Engineer: A lone tryptophan sits on a strand in the binding site of our target, small ribosomal subunit protein bS6 from an Omnitrophica bacterium.

The target sequence is MKKYEGMFIIKADLAKEGLEKTATQVQDIIKKQDGSLDNIKEWGKQKLAYPIKKHKEGVYYLIDFHIDTTAIAKIRRSFSLNESILRVLITEQA

The starting minibinder is GILAKVDKDALKKAIKTLNENNGLDFDPDKVAKAIKSDKNEKFRPDVDGGKSAWAIAQATIEIDGKTYSFLALVNTKTFELHGLAIMEQ

The predicted pose of the binder on its target:
């Protein structure tokens, strides 16, 4: 297992319940692949420098987690299927 | 660092947007300059095996005795700034 950091940009036009559901879905995807969550930090709603999928704002979540490197492609695919997630950037931590 | 290569006017615009979104009043010129001067910038490329040009660059600066971390989504080939966010300590 290696340590990763995921930056998730979520549609900002969701109600609070929709944002919470999407954040839970991200966590569940990681856990389903036997990953462990280390930390979750919400940066809050941000105006984007340019639109992503026609959205001018997004809610940023930063999630630290441990997962097997072979699971990264699987979770990235699962995230791409979620229409509430505008962008995902996964980086490896030392 | 990579943030030194990002256009200063683009950073100033992103800081103005960040101010509006968070109810802050950072000086865009001063903060952009501090971000570009940070010698301890953290750089985190997407783990997509080099297929993605996107990365997170993190600058940590002190403003009025408080430490702030700014996270920038940047393109490593064009140095375009996509977004700028602030971490609260």
């Amino acid at each position: 297992m290696k340590k990763y950091e995921g930056m998730f940009i979520i549609k900002a036009d969701l109600a609070k319940e929709g944002l919470e559901k999407t954040a839970t879905q991200v966590q569940d995807i990681i856990k389903k692949q036997d990953g462990s969550l280390d930390n979750i930090k919400e940066w809050g709603k941000q105006k984007l420098a340019y639109p992503i999928k026609k959205h001018k704002e997004g809610v940023y979540y930063l999630i630290d987690f441990h997962i097997d490197t072979t699971a990264i492609a699987k979770i990235r695919r699962s995230f791409s299927l979620n229409e509430s997630i505008l962008r995902v950037l996964i980086t490896e931590q030392a | 660092g990579i943030l030194a290569k990002v256009d200063k006017d683009a950073l100033k615009k992103a800081i103005k947007t960040l101010n509006e979104n968070n109810g802050l009043d950072f000086d865009p010129d001063k903060v952009a300059k501090a971000i570009k001067s940070d010698k301890n910038e953290k750089f985190r490329p997407d783990v997509d095996g080099g297929k993605s040009a996107w990365a997170i660059a993190q600058a940590t600066i002190e403003i009025d005795g408080k430490t702030y971390s700014f996270l920038a989504l940047v393109n490593t080939k064009t140095f375009e700034l996509h977004g700028l966010a602030i971490m609260e300590q």

Analyst: Every verdict on binding here comes from a predicted score for the interface, and the structures too are computed, not measured. Each trial is compared with the parent, the best design so far.

Engineer: The first binder replacements are W54M in strand 2 and A85L in strand 4. W54 grazes target L89, and A85 rests on that tryptophan, W43. What happens?

Analyst: The pair ranks far higher and becomes the parent. L85 reaches target W43 and Y60, M54 stays peripheral, and binder I86 gains a backbone hydrogen bond to W43, though H82 loses its bond to target A49. Fuller packing against the aromatics may explain it, but neither replacement is tested alone.

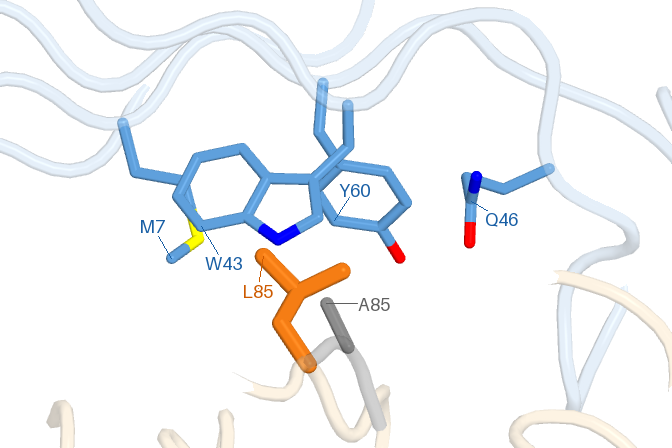
Binder A85L, old side chain gray and new orange, with target M7, W43, Q46 and Y60 in blue. Here and below, any dashes link polar atoms that lie close in one sampled model; only those that persist from model to model count as bonds in the text.

Engineer: What about A55V in strand 2 and L81R in a loop? The old residues only brush target L89 and Y50, respectively.

Analyst: They are strongly disfavored by the calculation. No reliable pose emerges, and such light original contacts don't explain why.

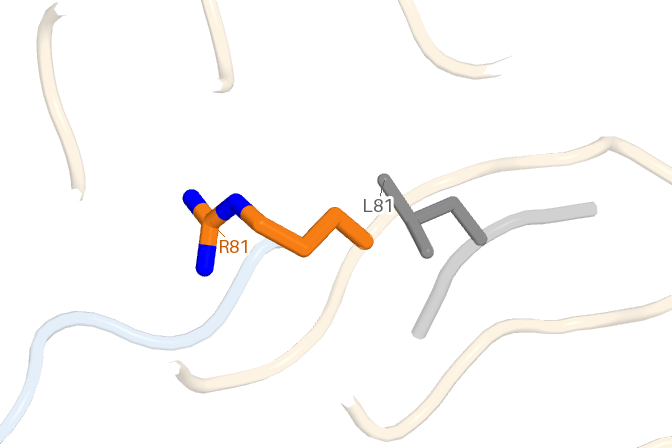
Binder L81R, with no target residue close enough to draw.

Engineer: Next come P45S, H82L, L85A and E88K. H82 hydrogen-bonds to target R87, L85 covers W43 and Y60, and P45 and E88 hardly reach the target.

Analyst: The modelled interaction gets much weaker. L82 meets target Y50 and K88 pairs with E42, but binder N21 and I86 lose hydrogen bonds. Shrinking residue 85 may contribute, although alanine still touches both aromatics.

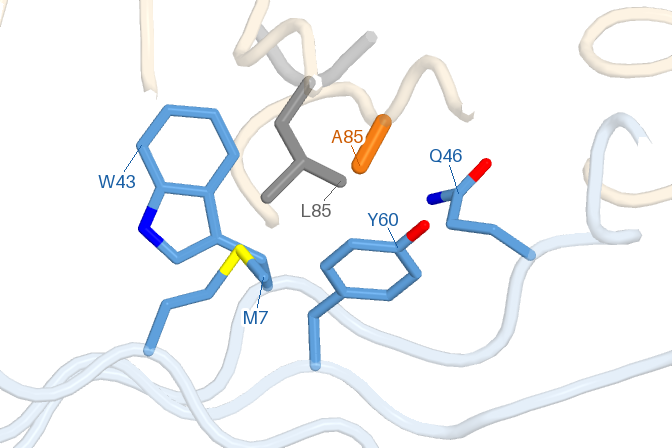
Binder L85A beside target M7, W43, Q46 and Y60.

Engineer: And D46N, I56L, H82Y and M87I? Loop residue D46 forms a salt bridge with target R76, I56 lies against M7 and L89, H82 bonds to R87, and M87 skims W43.

Analyst: That set ranks far lower. N46 hydrogen-bonds to target R76, L56 adds T91, Y82 meets Y50, and I87 has no steady contact. Losing the charge pair is one plausible cost.

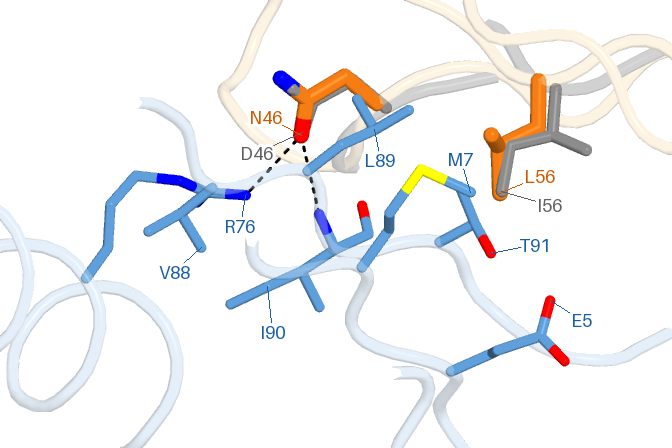
Binder D46N and I56L with target M7, R76, L89 and T91.

Engineer: How do A10V and V47K fare? A10, in helix 1, grazes target Y50. Loop residue V47 nestles among target Y4, I90, T91 and E92, bonding backbone to backbone with I90.

Analyst: They are predicted to impair binding. V10 makes no lasting contact. K47 keeps the backbone bond and gains a salt bridge to target E92 but leaves Y4, suggesting that this niche prefers a compact nonpolar group.

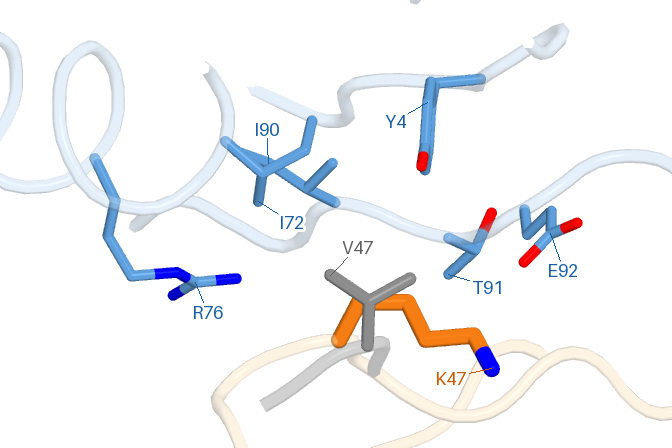
Binder V47K among target Y4, I90, T91 and E92.

Engineer: Suppose A10V and V47K come with N21K and L73I. In helix 1, N21 hydrogen-bonds to target Q46 and K47; in strand 3, L73 contacts target R87 and L89.

Analyst: The result is far inferior by the score. I73 finds target M7 and Y60, but binder K47 again misses Y4, K21 loses the hydrogen bonds, and E20 loses its salt bridge to target K47. A loosened helix probably adds to the damage.

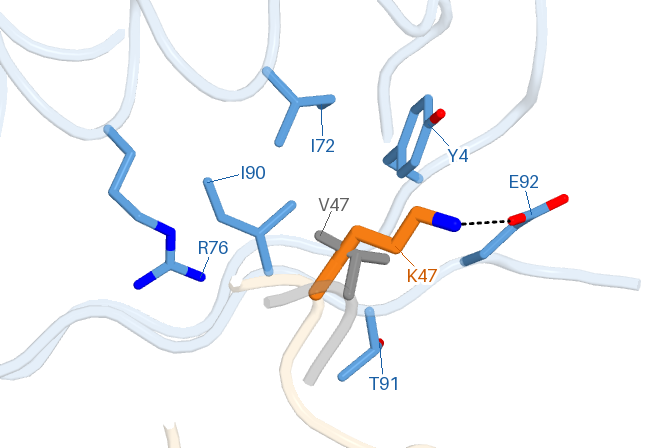
Binder V47K near target Y4, R76, I90 and E92.

Engineer: What of D46N with L73R, changing the partners of target R76 and of R87 and L89?

Analyst: This ranks far lower, with no dependable placement. Arginine would plausibly bring positive charge onto a nonpolar patch beside target R87, while asparagine gives up the salt bridge.

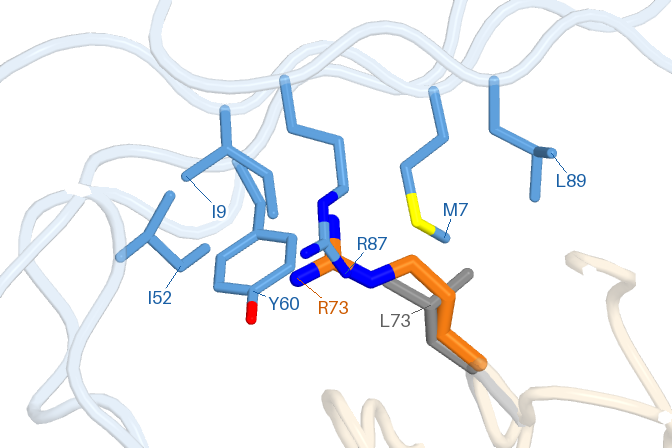
Binder L73R overlaid on the parent's pose, near target M7, I9, R87 and L89.

Engineer: Take H82W and I86A in strand 4. H82 bonds to target R87, and I86 has its backbone bond to W43.

Analyst: The calculation disfavors them. A86 keeps its bond, while W82 trades target R87 for Y50 and I52. Tryptophan may be too bulky, or alanine may support the strand poorly.

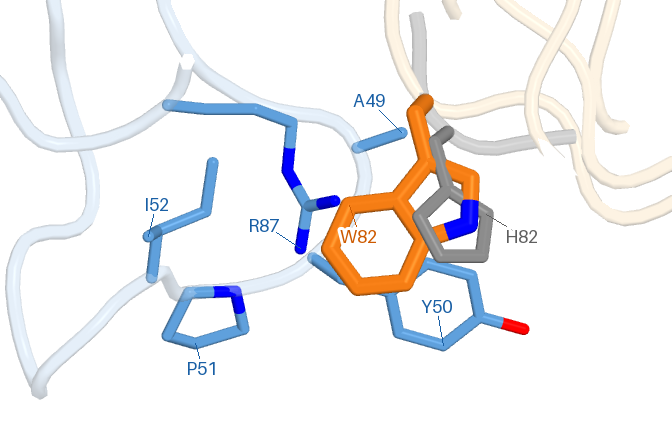
Binder H82W beside target Y50, I52 and R87.

Engineer: And V47H with L85E? Valine occupies the niche by target Y4, and leucine covers W43 and Y60.

Analyst: Predicted binding is greatly impaired, and the complex has no trustworthy arrangement. Both replacements put polar groups at nonpolar contacts, a likely cause.

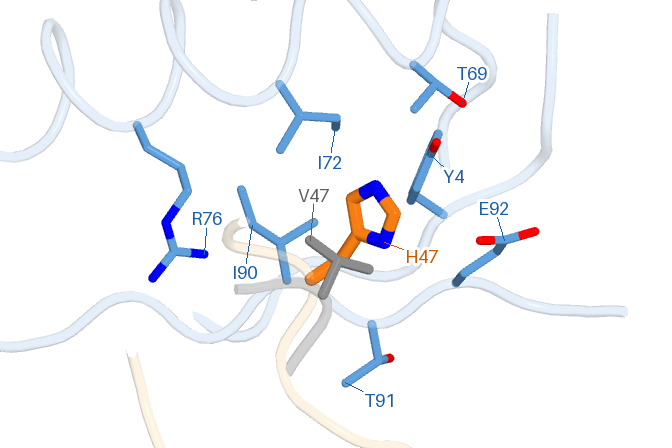
Binder V47H with target Y4, I90, T91 and E92.

Engineer: N22R and L81I alter residues that just skim target Q46 and Y50, respectively. Any effect?

Analyst: The ranking is essentially unchanged, so the parent stays. R22 leans on target W43, I81 remains marginal, and binder V47 loses E92. These small shifts may cancel.

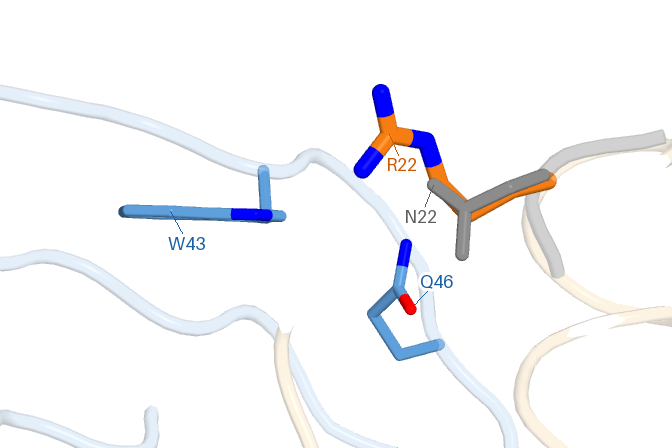
Binder N22R near target W43 and Q46.

Engineer: Then A10L and L85W, where alanine brushes target Y50 and leucine sits against W43 and Y60?

Analyst: The modelled interaction gets weaker. L10 engages target Y50, but W85 exchanges Y60 for M7, and binder R44 loses its salt bridge to target E5. Perhaps the large ring displaces neighboring contacts.

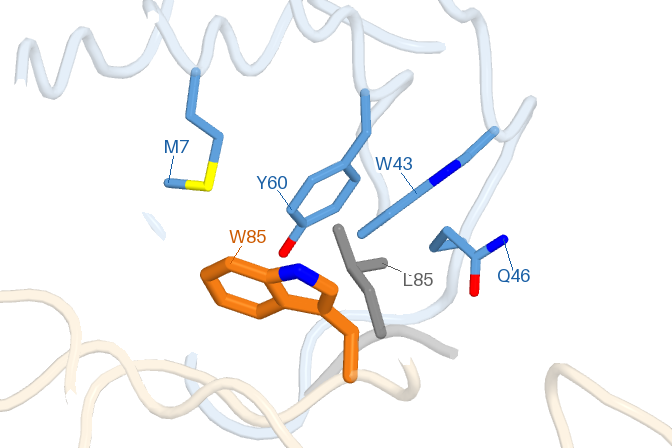
Binder L85W with target M7, W43, Q46 and Y60.

Engineer: Consider T17P, E20P, D46Y and E88K. T17 touches target K47, E20 and D46 form salt bridges with target K47 and R76, and E88 grazes K41.

Analyst: They rank far lower, without a credible pose. Prolines probably disrupt helix 1, and neither salt bridge could survive.

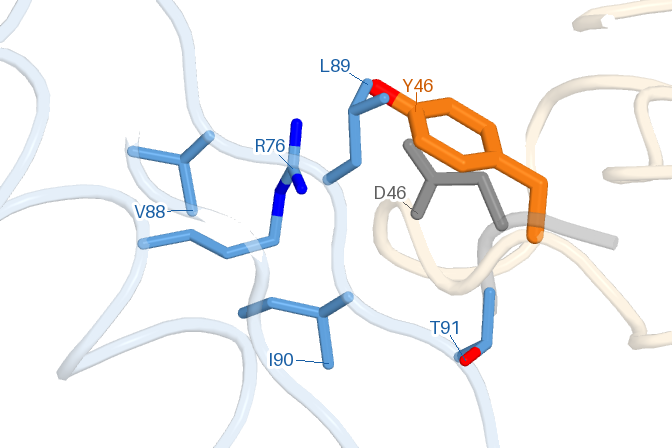
Binder D46Y near target R76, L89 and I90.

Engineer: What about A10V with H82L? A10 scarcely meets target Y50, and H82 has its hydrogen bond to R87.

Analyst: This pair is favored by the calculation and is carried forward. V10 has no steady contact, while L82 settles among target I9, Y50 and I52 and bonds backbone to backbone with A49. Leucine seems to suit that nonpolar pocket, though both replacements also occur in losing combinations.

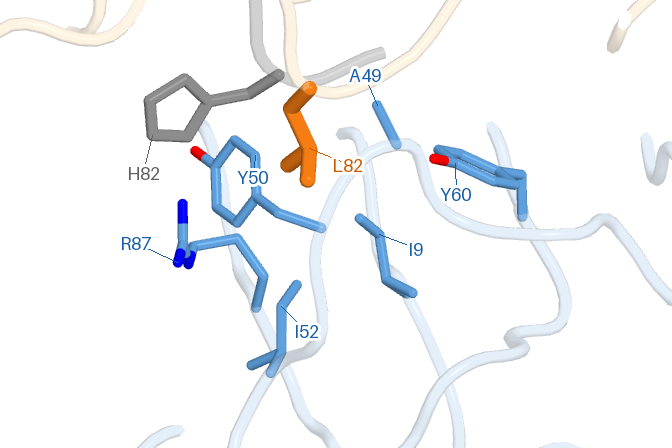
Binder H82L among target I9, A49, Y50 and I52.

Engineer: On that parent, how do D46N and A55G do? D46 pairs with target R76, and A55 lightly touches L89.

Analyst: They are inferior by the score. N46 hydrogen-bonds to target R76 and I90, G55 remains marginal, and binder V47 slips off Y4 and E92. Neutral bonds may not replace the charge pair, and glycine may loosen strand 2.

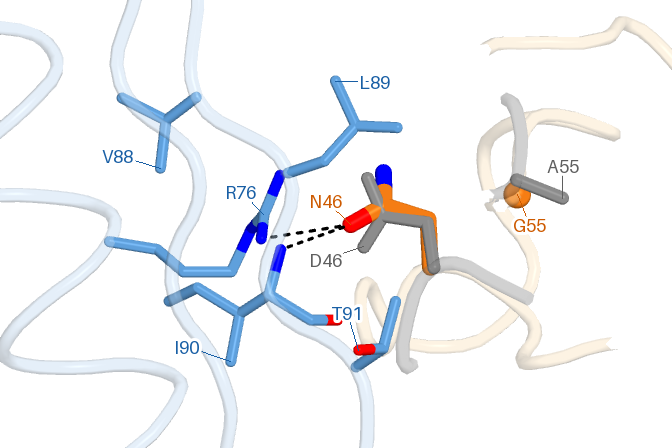
Binder D46N and A55G with target R76, L89 and I90.

Engineer: Now A14Q, T17E and L18S in helix 1, plus G83V in strand 4. T17 contacts target K47, G83 brushes A49 and Y60, and the other two touch nothing consistently.

Analyst: The set is predicted to improve binding and becomes the parent. Q14 hydrogen-bonds to the backbone of target K47, E17 forms a salt bridge with that lysine, S18 bonds to target Q46, and V83 rests on Y60. The helix appears to match this polar loop better, but no single replacement can take the credit.

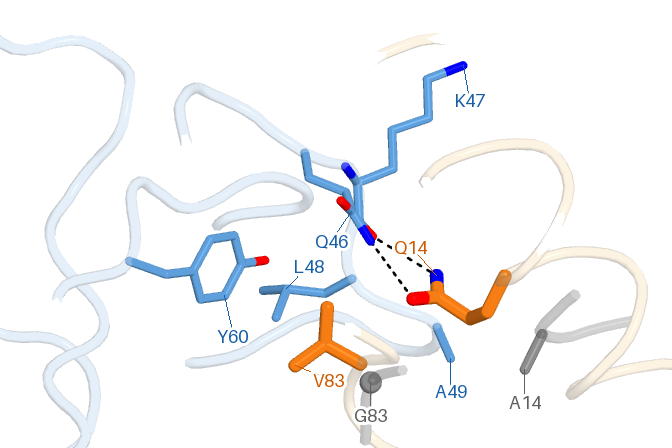
Binder G83V and A14Q with target Q46, K47, A49 and Y60.

Engineer: And the loop replacements S52E and E80K? S52 has no regular partner, and E80 grazes target Y50.

Analyst: They rank about level with the parent and are not kept. E52 forms a salt bridge with target R87 and K80 lies against Y50, while binder L82 loses I52. Contacts at the rim may gain little because water competes for them.

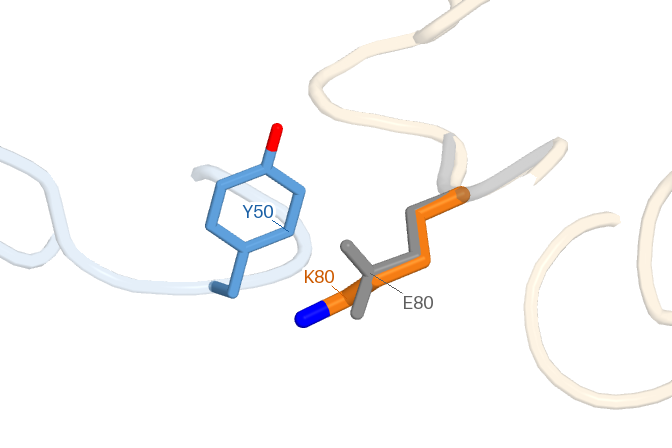
Binder E80K beside target Y50.

Engineer: What follows from E17A, P45W, M54V and L82K? E17 pairs with target K47, P45 skims I90 and T91, M54 touches L89, and L82 sits among L48, Y50 and I52.

Analyst: The calculation heavily disfavors them and gives no convincing pose. Burying lysine in a nonpolar pocket is one suspect, and the lost salt bridge another.

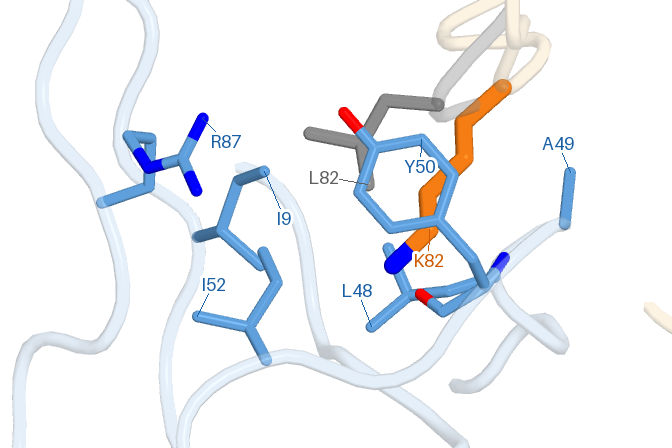
Binder L82K overlaid on the parent's pose, among target L48, Y50 and I52.

Engineer: And V47N, E80A, L82N and L84R? V47 and L82 fill their niches by target Y4 and Y50, E80 brushes Y50, and L84 makes a backbone hydrogen bond to Q46.

Analyst: This variant ranks far lower and cannot be placed reliably. Polar amides at both nonpolar anchors probably contribute.

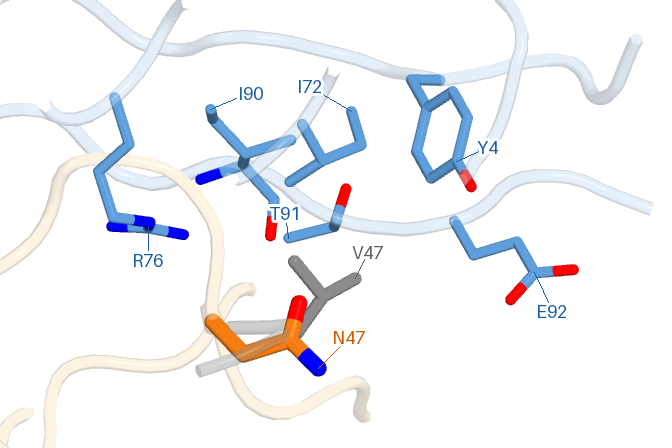
Binder V47N overlaid on the parent's pose, near target Y4, I90, T91 and E92.

Engineer: Which design is best overall?

Analyst: The one carrying A10V, A14Q, T17E, L18S, W54M, H82L, G83V and A85L. It ranks far above the start, with a confidently predicted interface.

Its sequence is GILAKVDKDVLKKQIKESNENNGLDFDPDKVAKAIKSDKNEKFRPDVDGGKSAMAIAQATIEIDGKTYSFLALVNTKTFELLVLLIMEQ

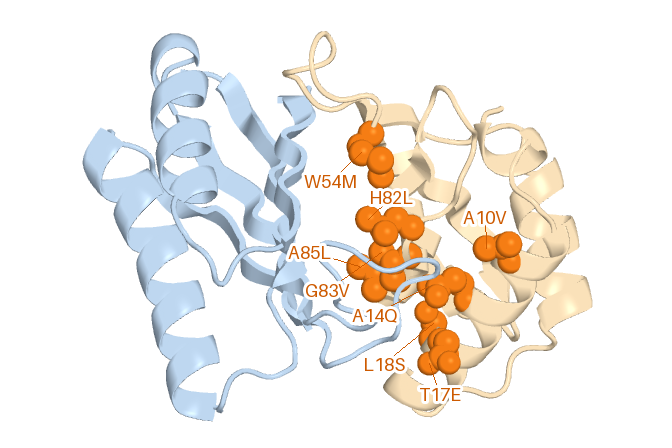
The final complex, target pale blue and binder pale orange, with side chains that differ from the start as orange spheres.

Engineer: So what does this target want from a binder?

Analyst: The predictions favor moderately sized nonpolar side chains at the center: binder L85 on target M7, W43 and Y60, V83 on Y60, L82 among L48, Y50 and I52, L73 over M7, I9 and L89, and V47 beside Y4 and I90. Backbone hydrogen bonds from binder positions 47, 82, 84 and 86 accompany that packing.

Around it, they favor matched polar groups: binder D46 against target R76, R44 against E5, and Q14, E17, S18 and N21 along the target loop bearing Q46 and K47.

Since replacements come in groups, individual preferences are inferences. Still, the predictions argue against charged or polar side chains at binder positions 47, 73 and 85, lysine or asparagine at 82, tryptophan at 82 or 85, removing the charge at 46, and prolines in helix 1.